# Learning what a flavin reductase surface asks of a small helical binder

The binder covers a patch of the target built from strands and the loops between them, with a short helical stretch at one edge. The patch is mixed. An exposed phenylalanine, a valine and an alanine offer nonpolar contact, while several acidic side chains and a histidine surround them. The loops also leave backbone groups open to hydrogen bonding.

The target is a flavin reductase from Chloroflexota, possibly one domain of the full protein. Enzymes of this kind pass electrons from a nicotinamide cofactor to a flavin.

Target sequence: MPLLKNDEETTMSDYELTGTRVEVLRHIPYGIHIITTRDHEGLHAASVSWVMQVSFEPTRLAVALRTPSRILQHVLNSQVFALNLIGREQADMAHAFFRYTHAGFDQDTLNGYRCRPGETACPLFVEAAAWIECQNVCTIQDCGDHTLIIADVVEVGMRPGAFVPLDLWESPWSYGG

The binder is a 76-residue helical minibinder.

Starting binder sequence: MEEEEKKELEKQIKEILKKAVNENIDDEELKEAILKERFKFLEGLKPRALRVLLRIFKKGSPKQIAKNLKELAKRN

Structure prediction before any mutation:
Amino acid sequence: MPLLKNDEETTMSDYELTGTRVEVLRHIPYGIHIITTRDHEGLHAASVSWVMQVSFEPTRLAVALRTPSRILQHVLNSQVFALNLIGREQADMAHAFFRYTHAGFDQDTLNGYRCRPGETACPLFVEAAAWIECQNVCTIQDCGDHTLIIADVVEVGMRPGAFVPLDLWESPWSYGG
Amino acid sequence: MEEEEKKELEKQIKEILKKAVNENIDDEELKEAILKERFKFLEGLKPRALRVLLRIFKKGSPKQIAKNLKELAKRN
């Protein structure tokens, strides 16, 4: 979870910029979602922001996950994951999963939120607005402090009605830069 | 076809779970309780989910699988 700290900058000099690196990079729009997976060690979940579609045919997503992280390791173990898309009114749910969360293999809750197994066996949160299930996870090497995983979309679902996705830009949090 | 695949997938997963439990848990009542709950869970899954779980359990060590199953039984 990113935290802003007041550091006394040791004279970066009188250098003045229109838009700092951090400020500029944080203008890239992202949502906030919850990635889930299941393996022999149980159910695993974490909030994630850096998600993008990277192909129409086959339909593919890329997700960047911290290296190292427990969620990354479990996704690589299982080779499946689900993205749980949540609405702008569900910021508390996103916050609940800022820390890696684990539950027992056949439990139906993660951090108090009810879930059910999807077509990939990944936990799908009942309260999510939409779900995307992925498989065939591969990784891109040497991306820095995150690992980029790429996977095939194999199932999707959505609650009836439109929703406004939870947007990092409008949230009280920041990630990037 | 799909019904036969589901039965075969369930059979293979059940054998893996039985082996893990029998090799690593001594309490017969606990073993039966664990297996009963896990077999019930499998019955609700479609073939794709079962194929995923079979792949996952084949990669897991019997010792770790049994440890996780035992901890789940204690939480109830």

On the target, the nonpolar residues are Phe105, Val80 and Ala121, and the acidic ones include Glu41, Asp106, Glu119 and Glu155. Poses and binding changes alike are computed by structure prediction, and nothing here was measured in the lab. Each design is compared with the running best, which at first is the starting sequence.

## 1. A49K and I56V

Both mutations lie on the binder's helix 3. Ala49 becomes a long, charged lysine, and Ile56 becomes the slightly smaller valine. The starting design has no reliable predicted placement, so the old contacts of these residues are unknown.

The double variant is thought to leave this binder less able to bind the target. Its pose is also unreliable, so the contacts don't explain the drop. The running best stays as it was.

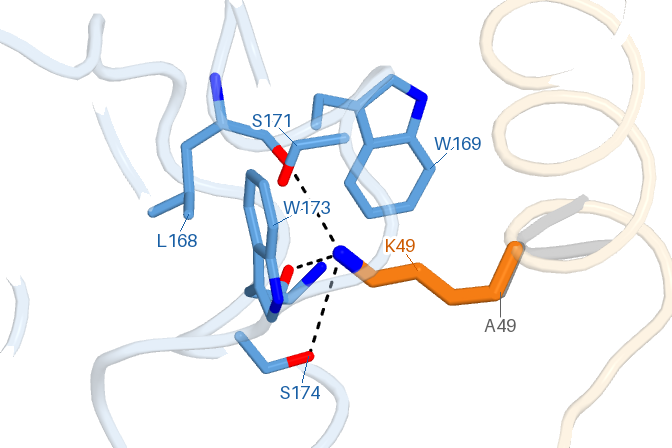
A49K on the binder, with the old side chain in gray, the new one in orange and target residues Leu168, Trp169, Ser171, Trp173 and Ser174 in blue; the old binder is laid onto the new pose. Each close-up shows one of several predicted models, with close polar atoms joined by dashes; the text counts only contacts that most of the models share.

## 2. R38V

Arg38 of the binder, on helix 2, becomes valine, trading a long positive side chain for a short nonpolar one. What the arginine touched cannot be said with confidence.

Adding R38V to the binder should make binding no different. Val38 makes no lasting contact with the target in the model, which fits a neutral prediction. The mutation is not carried forward.

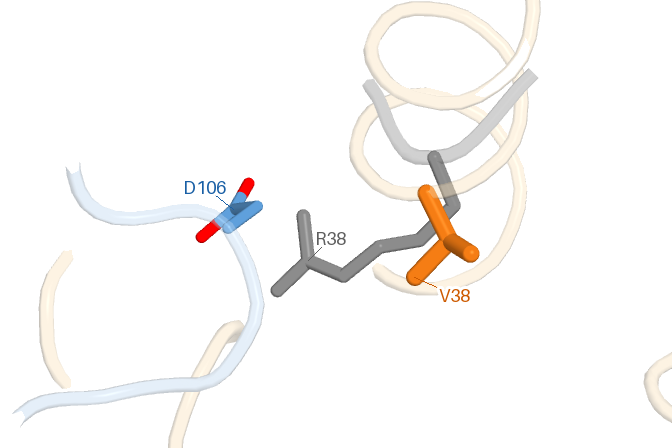
R38V on the binder, shown with target residue Asp106.

## 3. L72D

Leu72 sits on helix 4, the binder's last helix. The mutation replaces a greasy side chain with a small, negatively charged one. The leucine's earlier surroundings are again uncertain.

Judged against the running best, L72D is predicted to confer improved binding to the target. Asp72 packs against the target's Gly104, and its side chain hydrogen-bonds to the backbone of Phe105. That bond is a likely reason for the gain, since leucine's side chain cannot form one. L72D joins the running best.

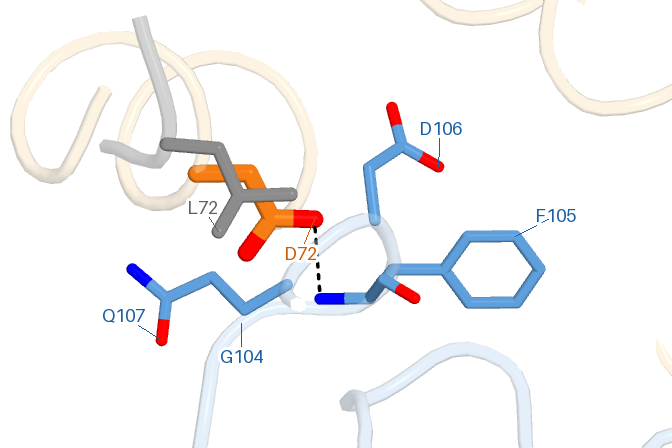
L72D on the binder, shown with target residues Gly104, Phe105, Asp106 and Gln107.

## 4. F41Y

Phe41, on helix 2, packs against the target's Arg38, Phe105 and Asp106. Tyrosine keeps the aromatic ring and adds a hydroxyl group.

This binder carrying F41Y is predicted to underperform the running best by a wide margin in binding the target. The model no longer places the binder reliably, so no new contacts can be read. Perhaps the added polar group is poorly accommodated where the plain ring sat. Phe41 is kept.

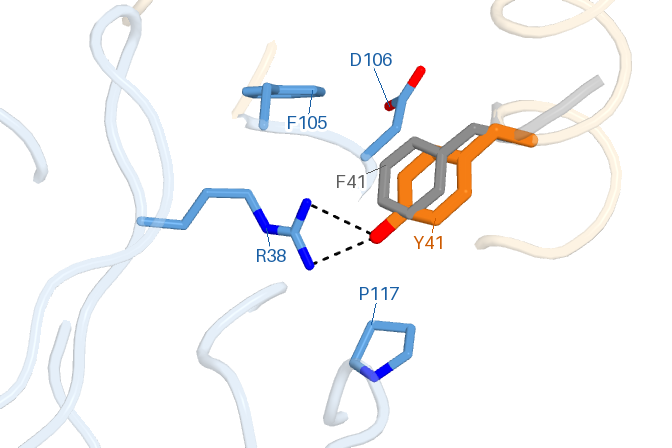
F41Y on the binder, shown with target residues Arg38, Phe105, Asp106 and Pro117.

## 5. K46L and R48E

Two basic residues change together. Lys46, in the loop before helix 3, forms a salt bridge with the target's Glu119. Arg48, at the start of that helix, packs on Glu119 and forms a salt bridge with Glu155. Leucine removes the first charge, and glutamate reverses the second.

A note on K46L with R48E: predicted binding goes down, and steeply. The pose becomes unreliable. Losing positive charge beside two target glutamates, and adding a negative one, probably hurts, though the pair cannot be separated. Neither mutation is kept.

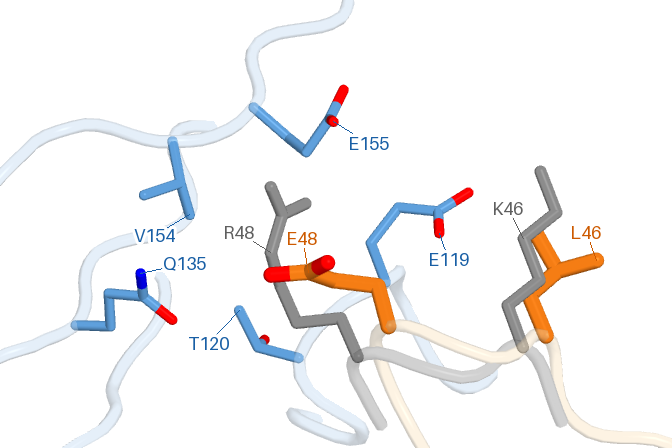
K46L and R48E on the binder, shown with target residues Glu119, Thr120, Gln135, Val154 and Glu155.

## 6. G60A

Gly60 lies in the loop between helices 3 and 4 and makes no lasting contact with the target. Alanine adds a single methyl group.

G60A likely favors complex formation, by the model's reckoning. Ala60 now packs on the target's His40, so the methyl group may simply supply contact that glycine lacked. G60A is carried forward alongside L72D.

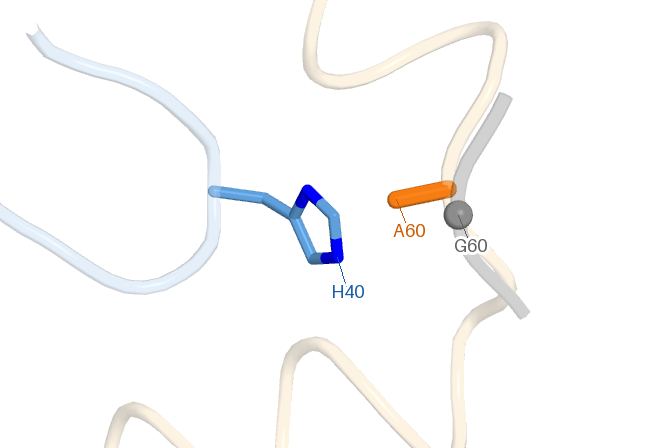
G60A on the binder, shown with target residue His40.

## 7. A49L

Ala49 now has a defined role in the running best. Its backbone hydrogen-bonds with the backbone of the target's Glu119, and its small side chain packs on Ala121. Leucine is nonpolar too, but considerably larger.

The A49L variant is thought to leave this binder far less able to bind the target. No trustworthy pose remains to show where Leu49 goes. The likely problem is size, with little room for a bigger side chain so close to the target's backbone. Ala49 stays.

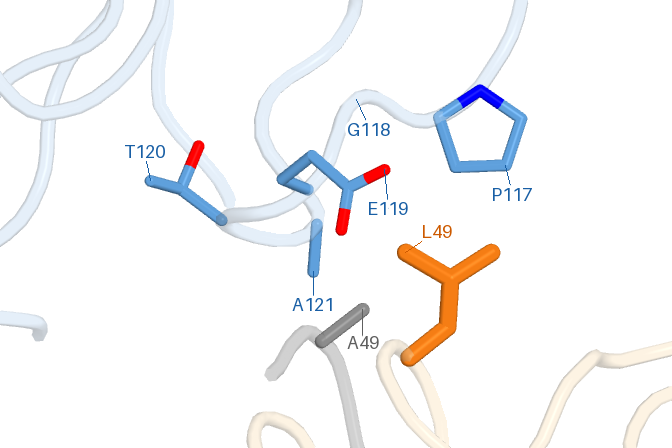
A49L on the binder, shown with target residues Pro117, Gly118, Glu119, Thr120 and Ala121.

## 8. D72N

Asp72 packs on Gly104 and hydrogen-bonds to the backbone of Phe105, but its negative charge also lies near that of the target's Asp106. Asparagine is nearly the same size and has no charge.

Adding D72N to the binder should make binding weaker. Asn72 still packs on Gly104, yet its hydrogen bond now goes to Asp106 rather than to the backbone of Phe105. The binder's Glu37 also no longer sits close to Asp106, which removes a second like-charge pairing. Losing the bond to Phe105 may outweigh that relief. Asp72 is retained.

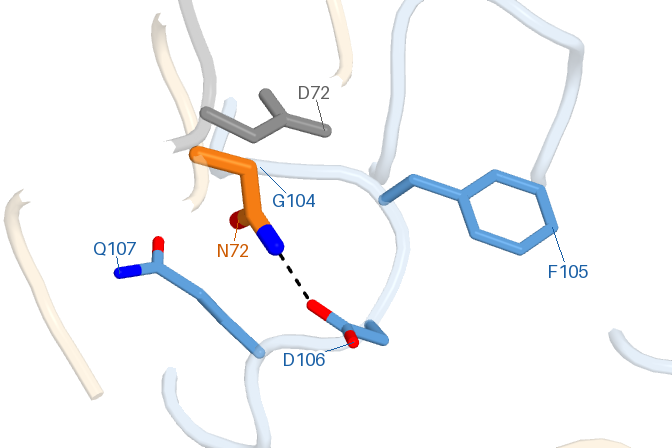
D72N on the binder, shown with target residues Gly104, Phe105, Asp106 and Gln107.

## 9. R38M and L53I

The binder's Arg38 packs on the target's Asp106 and forms a salt bridge with it. Leu53, on helix 3, packs on Phe105 and Ala121. Methionine replaces the charged residue, and isoleucine replaces leucine with a differently branched side chain of the same size.

Judged against the running best, R38M with L53I is predicted to confer improved binding to the target. Met38 packs on both Phe105 and Asp106, while Ile53 keeps leucine's contacts. Nearby, Val52 gains contact with Ala121 and Ile56 loses contact with Ser78. Extra nonpolar contact with Phe105 may help, but neither mutation can be credited alone. Both are carried forward.

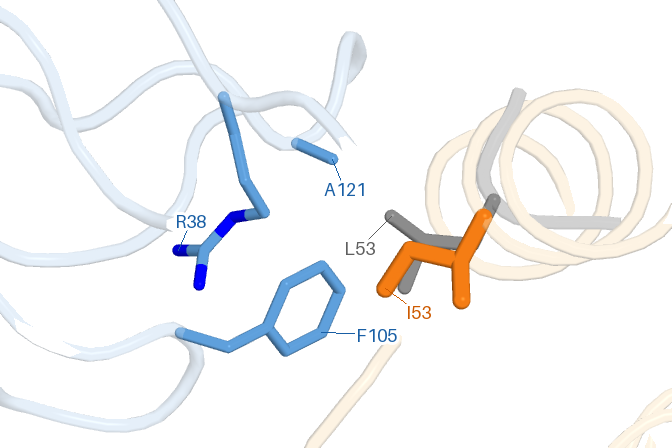
L53I on the binder, shown with target residues Arg38, Phe105 and Ala121.

## 10. L30I and E37R

Both residues lie on helix 2. Leu30 has no lasting contact with the target. Glu37 packs on Asp106, placing two negative charges close together. Isoleucine is a conservative swap, whereas arginine reverses the charge at position 37.

The binder carrying L30I and E37R is predicted to outperform the running best in binding the target. Ile30 still makes no lasting contact, while Arg37 forms a salt bridge with Asp106. Turning a like-charge pairing into an opposite-charge one is the likelier source of the gain, although the mutations were not tested apart. Both join the running best.

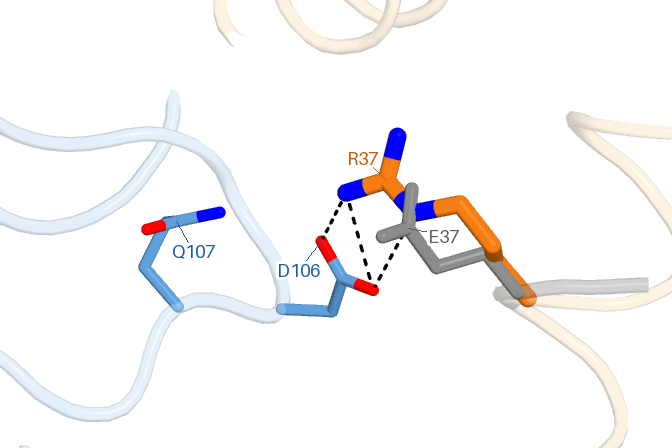
E37R on the binder, shown with target residues Asp106 and Gln107.

## 11. F41K

Phe41 still packs on the target's Arg38, Phe105 and Asp106. Lysine swaps its ring for a flexible chain ending in a positive charge.

A note on F41K: predicted binding goes down by a large amount. Lys41 packs only on Asp106, and Val52 loses its contact with Ala121. An opposite charge near Asp106 apparently does not make up for the lost aromatic, nonpolar contact. The mutation is dropped.

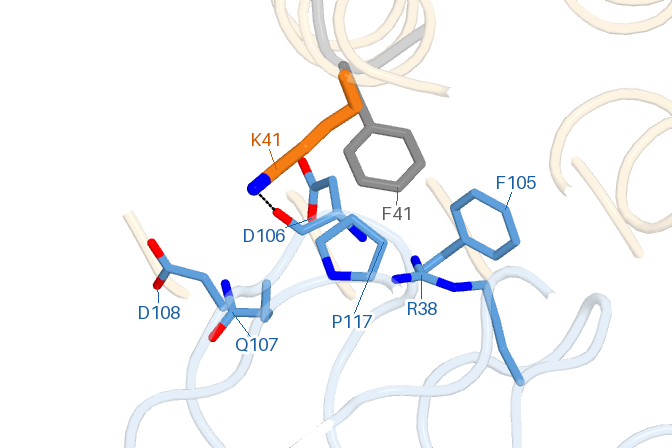
F41K on the binder, shown with target residues Arg38, Phe105, Asp106, Gln107, Asp108 and Pro117.

## 12. I56F and F57E

These neighbors are on helix 3. Ile56 packs on the target's Asp39 and His40, and Phe57 packs on Phe105. The first mutation adds an aromatic ring, and the second replaces one with a negative charge.

I56F with F57E likely disfavors complex formation, and strongly. Phe56 reaches more of the target, packing on Arg38, Asp39, His40, Ser78 and Phe105. Glu57 has only marginal contact with His40 and Phe105. Arg48 gains contact with Thr120, but Val52 loses Ala121. A charged side chain in place of a nonpolar one near Phe105 may be costly, though the two effects remain entangled. Neither mutation is kept.

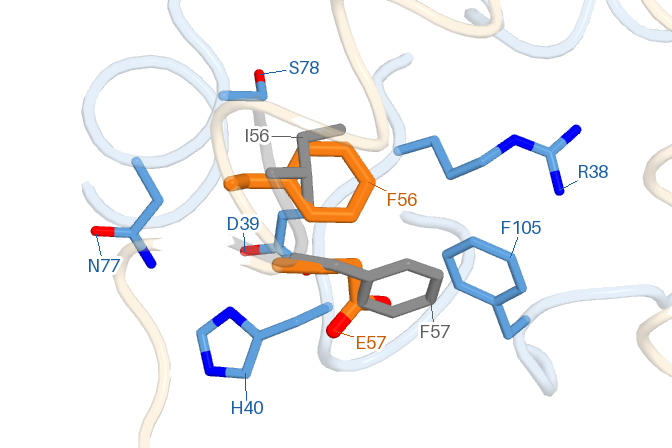
I56F and F57E on the binder, shown with target residues Arg38, Asp39, His40, Asn77, Ser78 and Phe105.

## 13. L69K and D72R

Leu69, on helix 4, has only marginal contact with Phe105. Asp72 packs on Gly104 and hydrogen-bonds to the backbone of Phe105, with Asp106 nearby. Both positions become long and positively charged.

The L69K and D72R variant is thought to leave this binder less able to bind the target. There are gains: Lys69 hydrogen-bonds to the backbone of His40, Arg72 packs on Gly104 and Gln107, and the binder's Lys67 forms a salt bridge with Glu41. However, Asn68 loses its hydrogen bond to the backbone of His40 and its packing on Glu41. The bond from position 72 to Phe105 also disappears, a plausible cost. The running best is unchanged.

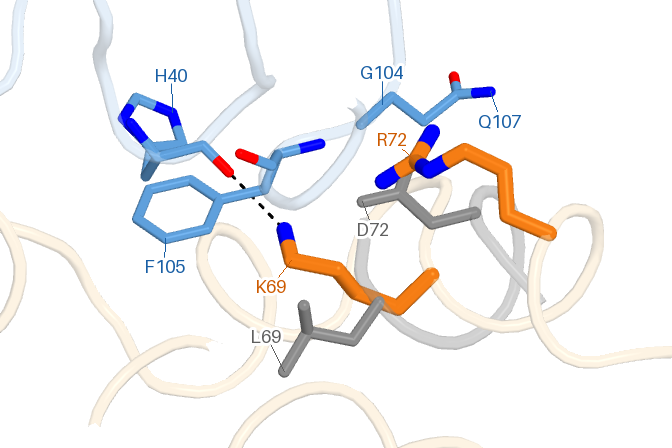
L69K and D72R on the binder, shown with target residues His40, Gly104, Phe105 and Gln107.

## 14. A49F

Ala49 keeps its backbone hydrogen bond with Glu119 and its packing on Ala121. Phenylalanine puts a large aromatic ring here.

Adding A49F to the binder should make binding much weaker. The predicted placement becomes unreliable, so Phe49 has no contacts worth interpreting. Bulk is again the simplest explanation. Ala49 stays.

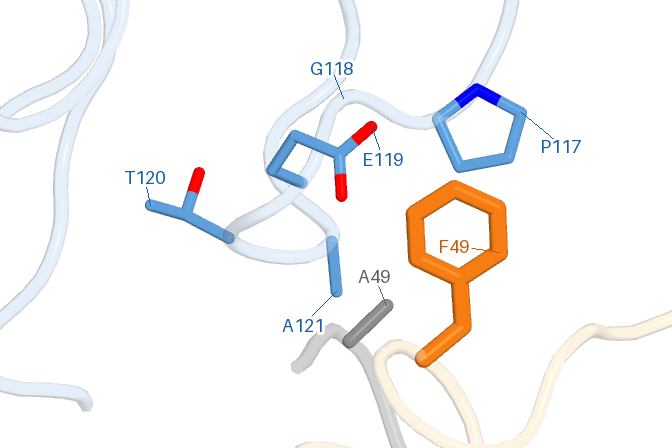
A49F on the binder, shown with target residues Pro117, Gly118, Glu119, Thr120 and Ala121.

## 15. A60V

Ala60 packs on the target's His40. Valine is also nonpolar, but bulkier.

Judged against the running best, A60V is predicted to confer essentially no change in binding to the target. Val60 packs on the same histidine, so the added bulk seems to bring nothing new. Alanine is kept.

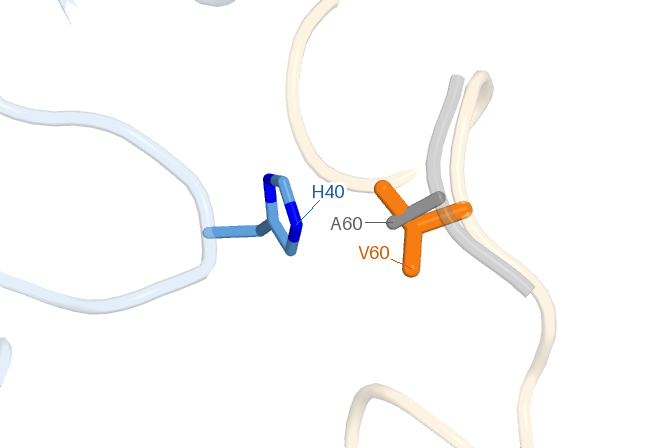
A60V on the binder, shown with target residue His40.

## 16. A49S

Position 49 changes once more, from alanine to serine. Serine is almost as small but carries a hydroxyl group. Alanine's backbone bond with Glu119 and its contact with Ala121 are the features at stake.

The binder carrying A49S is predicted to match the running best in binding the target. Ser49 preserves both features, and its side chain adds hydrogen bonds to the backbone of Gly118 and Glu119. Its small size probably explains why it is tolerated; why the extra bonds bring no predicted gain is unclear. The mutation is not carried forward.

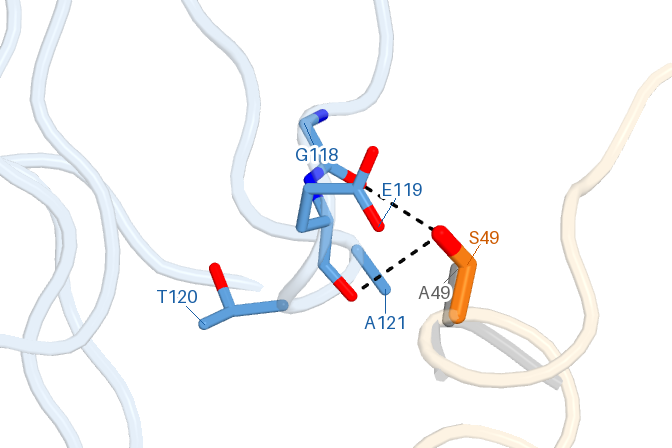
A49S on the binder, shown with target residues Gly118, Glu119, Thr120 and Ala121.

## 17. R48T and V52M

Arg48 packs on Glu119 and forms a salt bridge with Glu155. One helical turn along, Val52 packs on Val80, Thr120 and Ala121. Threonine is short and uncharged, and methionine is longer than valine.

A note on R48T with V52M: predicted binding goes down sharply. The model loses a dependable pose. Threonine cannot replace arginine's salt bridge, which may contribute, but the share due to V52M is unknown. Both original residues remain.

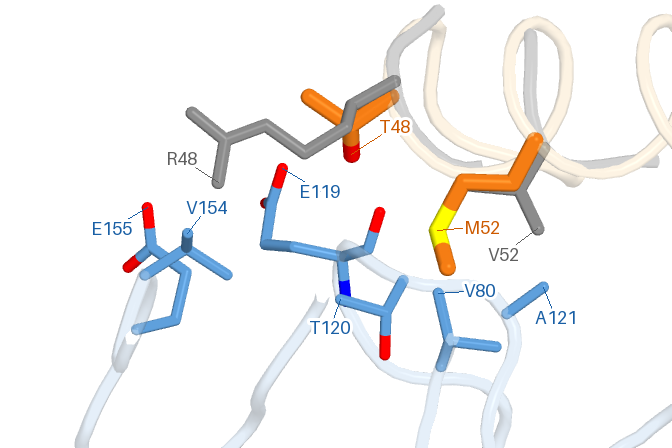
R48T and V52M on the binder, with the variant laid onto the earlier design's pose and target residues Val80, Glu119, Thr120, Ala121, Val154 and Glu155 shown.

## 18. F41I

Phe41, in contact with the target's Arg38, Phe105 and Asp106, becomes isoleucine, which is nonpolar but has no ring.

F41I likely disfavors complex formation, with a large predicted loss. Ile41 packs only on Asp106. Met38 loses its contact with Asp106, and Val52 loses Ala121. Nonpolar character alone appears insufficient here, which suggests that the aromatic ring matters. Phe41 is kept.

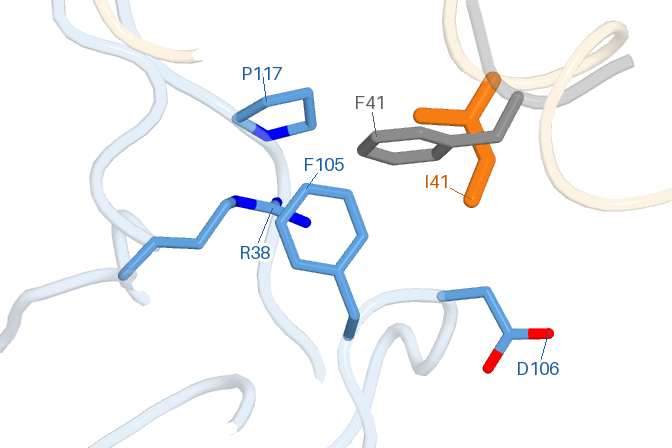
F41I on the binder, shown with target residues Arg38, Phe105, Asp106 and Pro117.

## The overall best and what this target wants

The overall best is the design carrying L30I, E37R, R38M, L53I, G60A and L72D. It is predicted to bind far better than the starting design, with a confidently modelled interface.

Final binder sequence: MEEEEKKELEKQIKEILKKAVNENIDDEEIKEAILKRMFKFLEGLKPRALRVILRIFKKASPKQIAKNLKEDAKRN

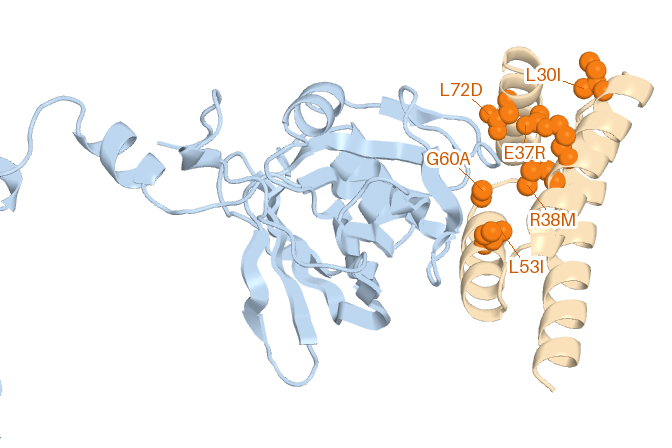
The whole final complex, with the target in pale blue, the binder in pale orange and the side chains that differ from the start as orange spheres.

The predictions favor a nonpolar center with charges matched around it. Phe41 is the clearest anchor: tyrosine, lysine and isoleucine all bring large predicted losses, so an unmodified aromatic ring looks best against the target's Arg38, Phe105 and Asp106. Met38, Ile53 and Phe57 add nonpolar contact with Phe105, although the evidence for each comes from paired mutations or from the final contacts alone.

Position 49 calls for a small residue. Alanine and serine are predicted to be equivalent, while leucine and phenylalanine are strongly disfavored. Position 60 benefits from a small nonpolar side chain against His40, and valine offers no further advantage over alanine.

Around the rim, positive charge suits the target's acids: Arg37 faces Asp106, Lys46 faces Glu119, and Arg48 faces Glu155. Removing or reversing such charges is best avoided, though these positions were only changed in pairs. Position 72 is the exception to a simple charge rule. Aspartate is favored there despite nearby Asp106, probably because its side chain reaches the backbone of Phe105, a bond that neither asparagine nor arginine keeps in the models.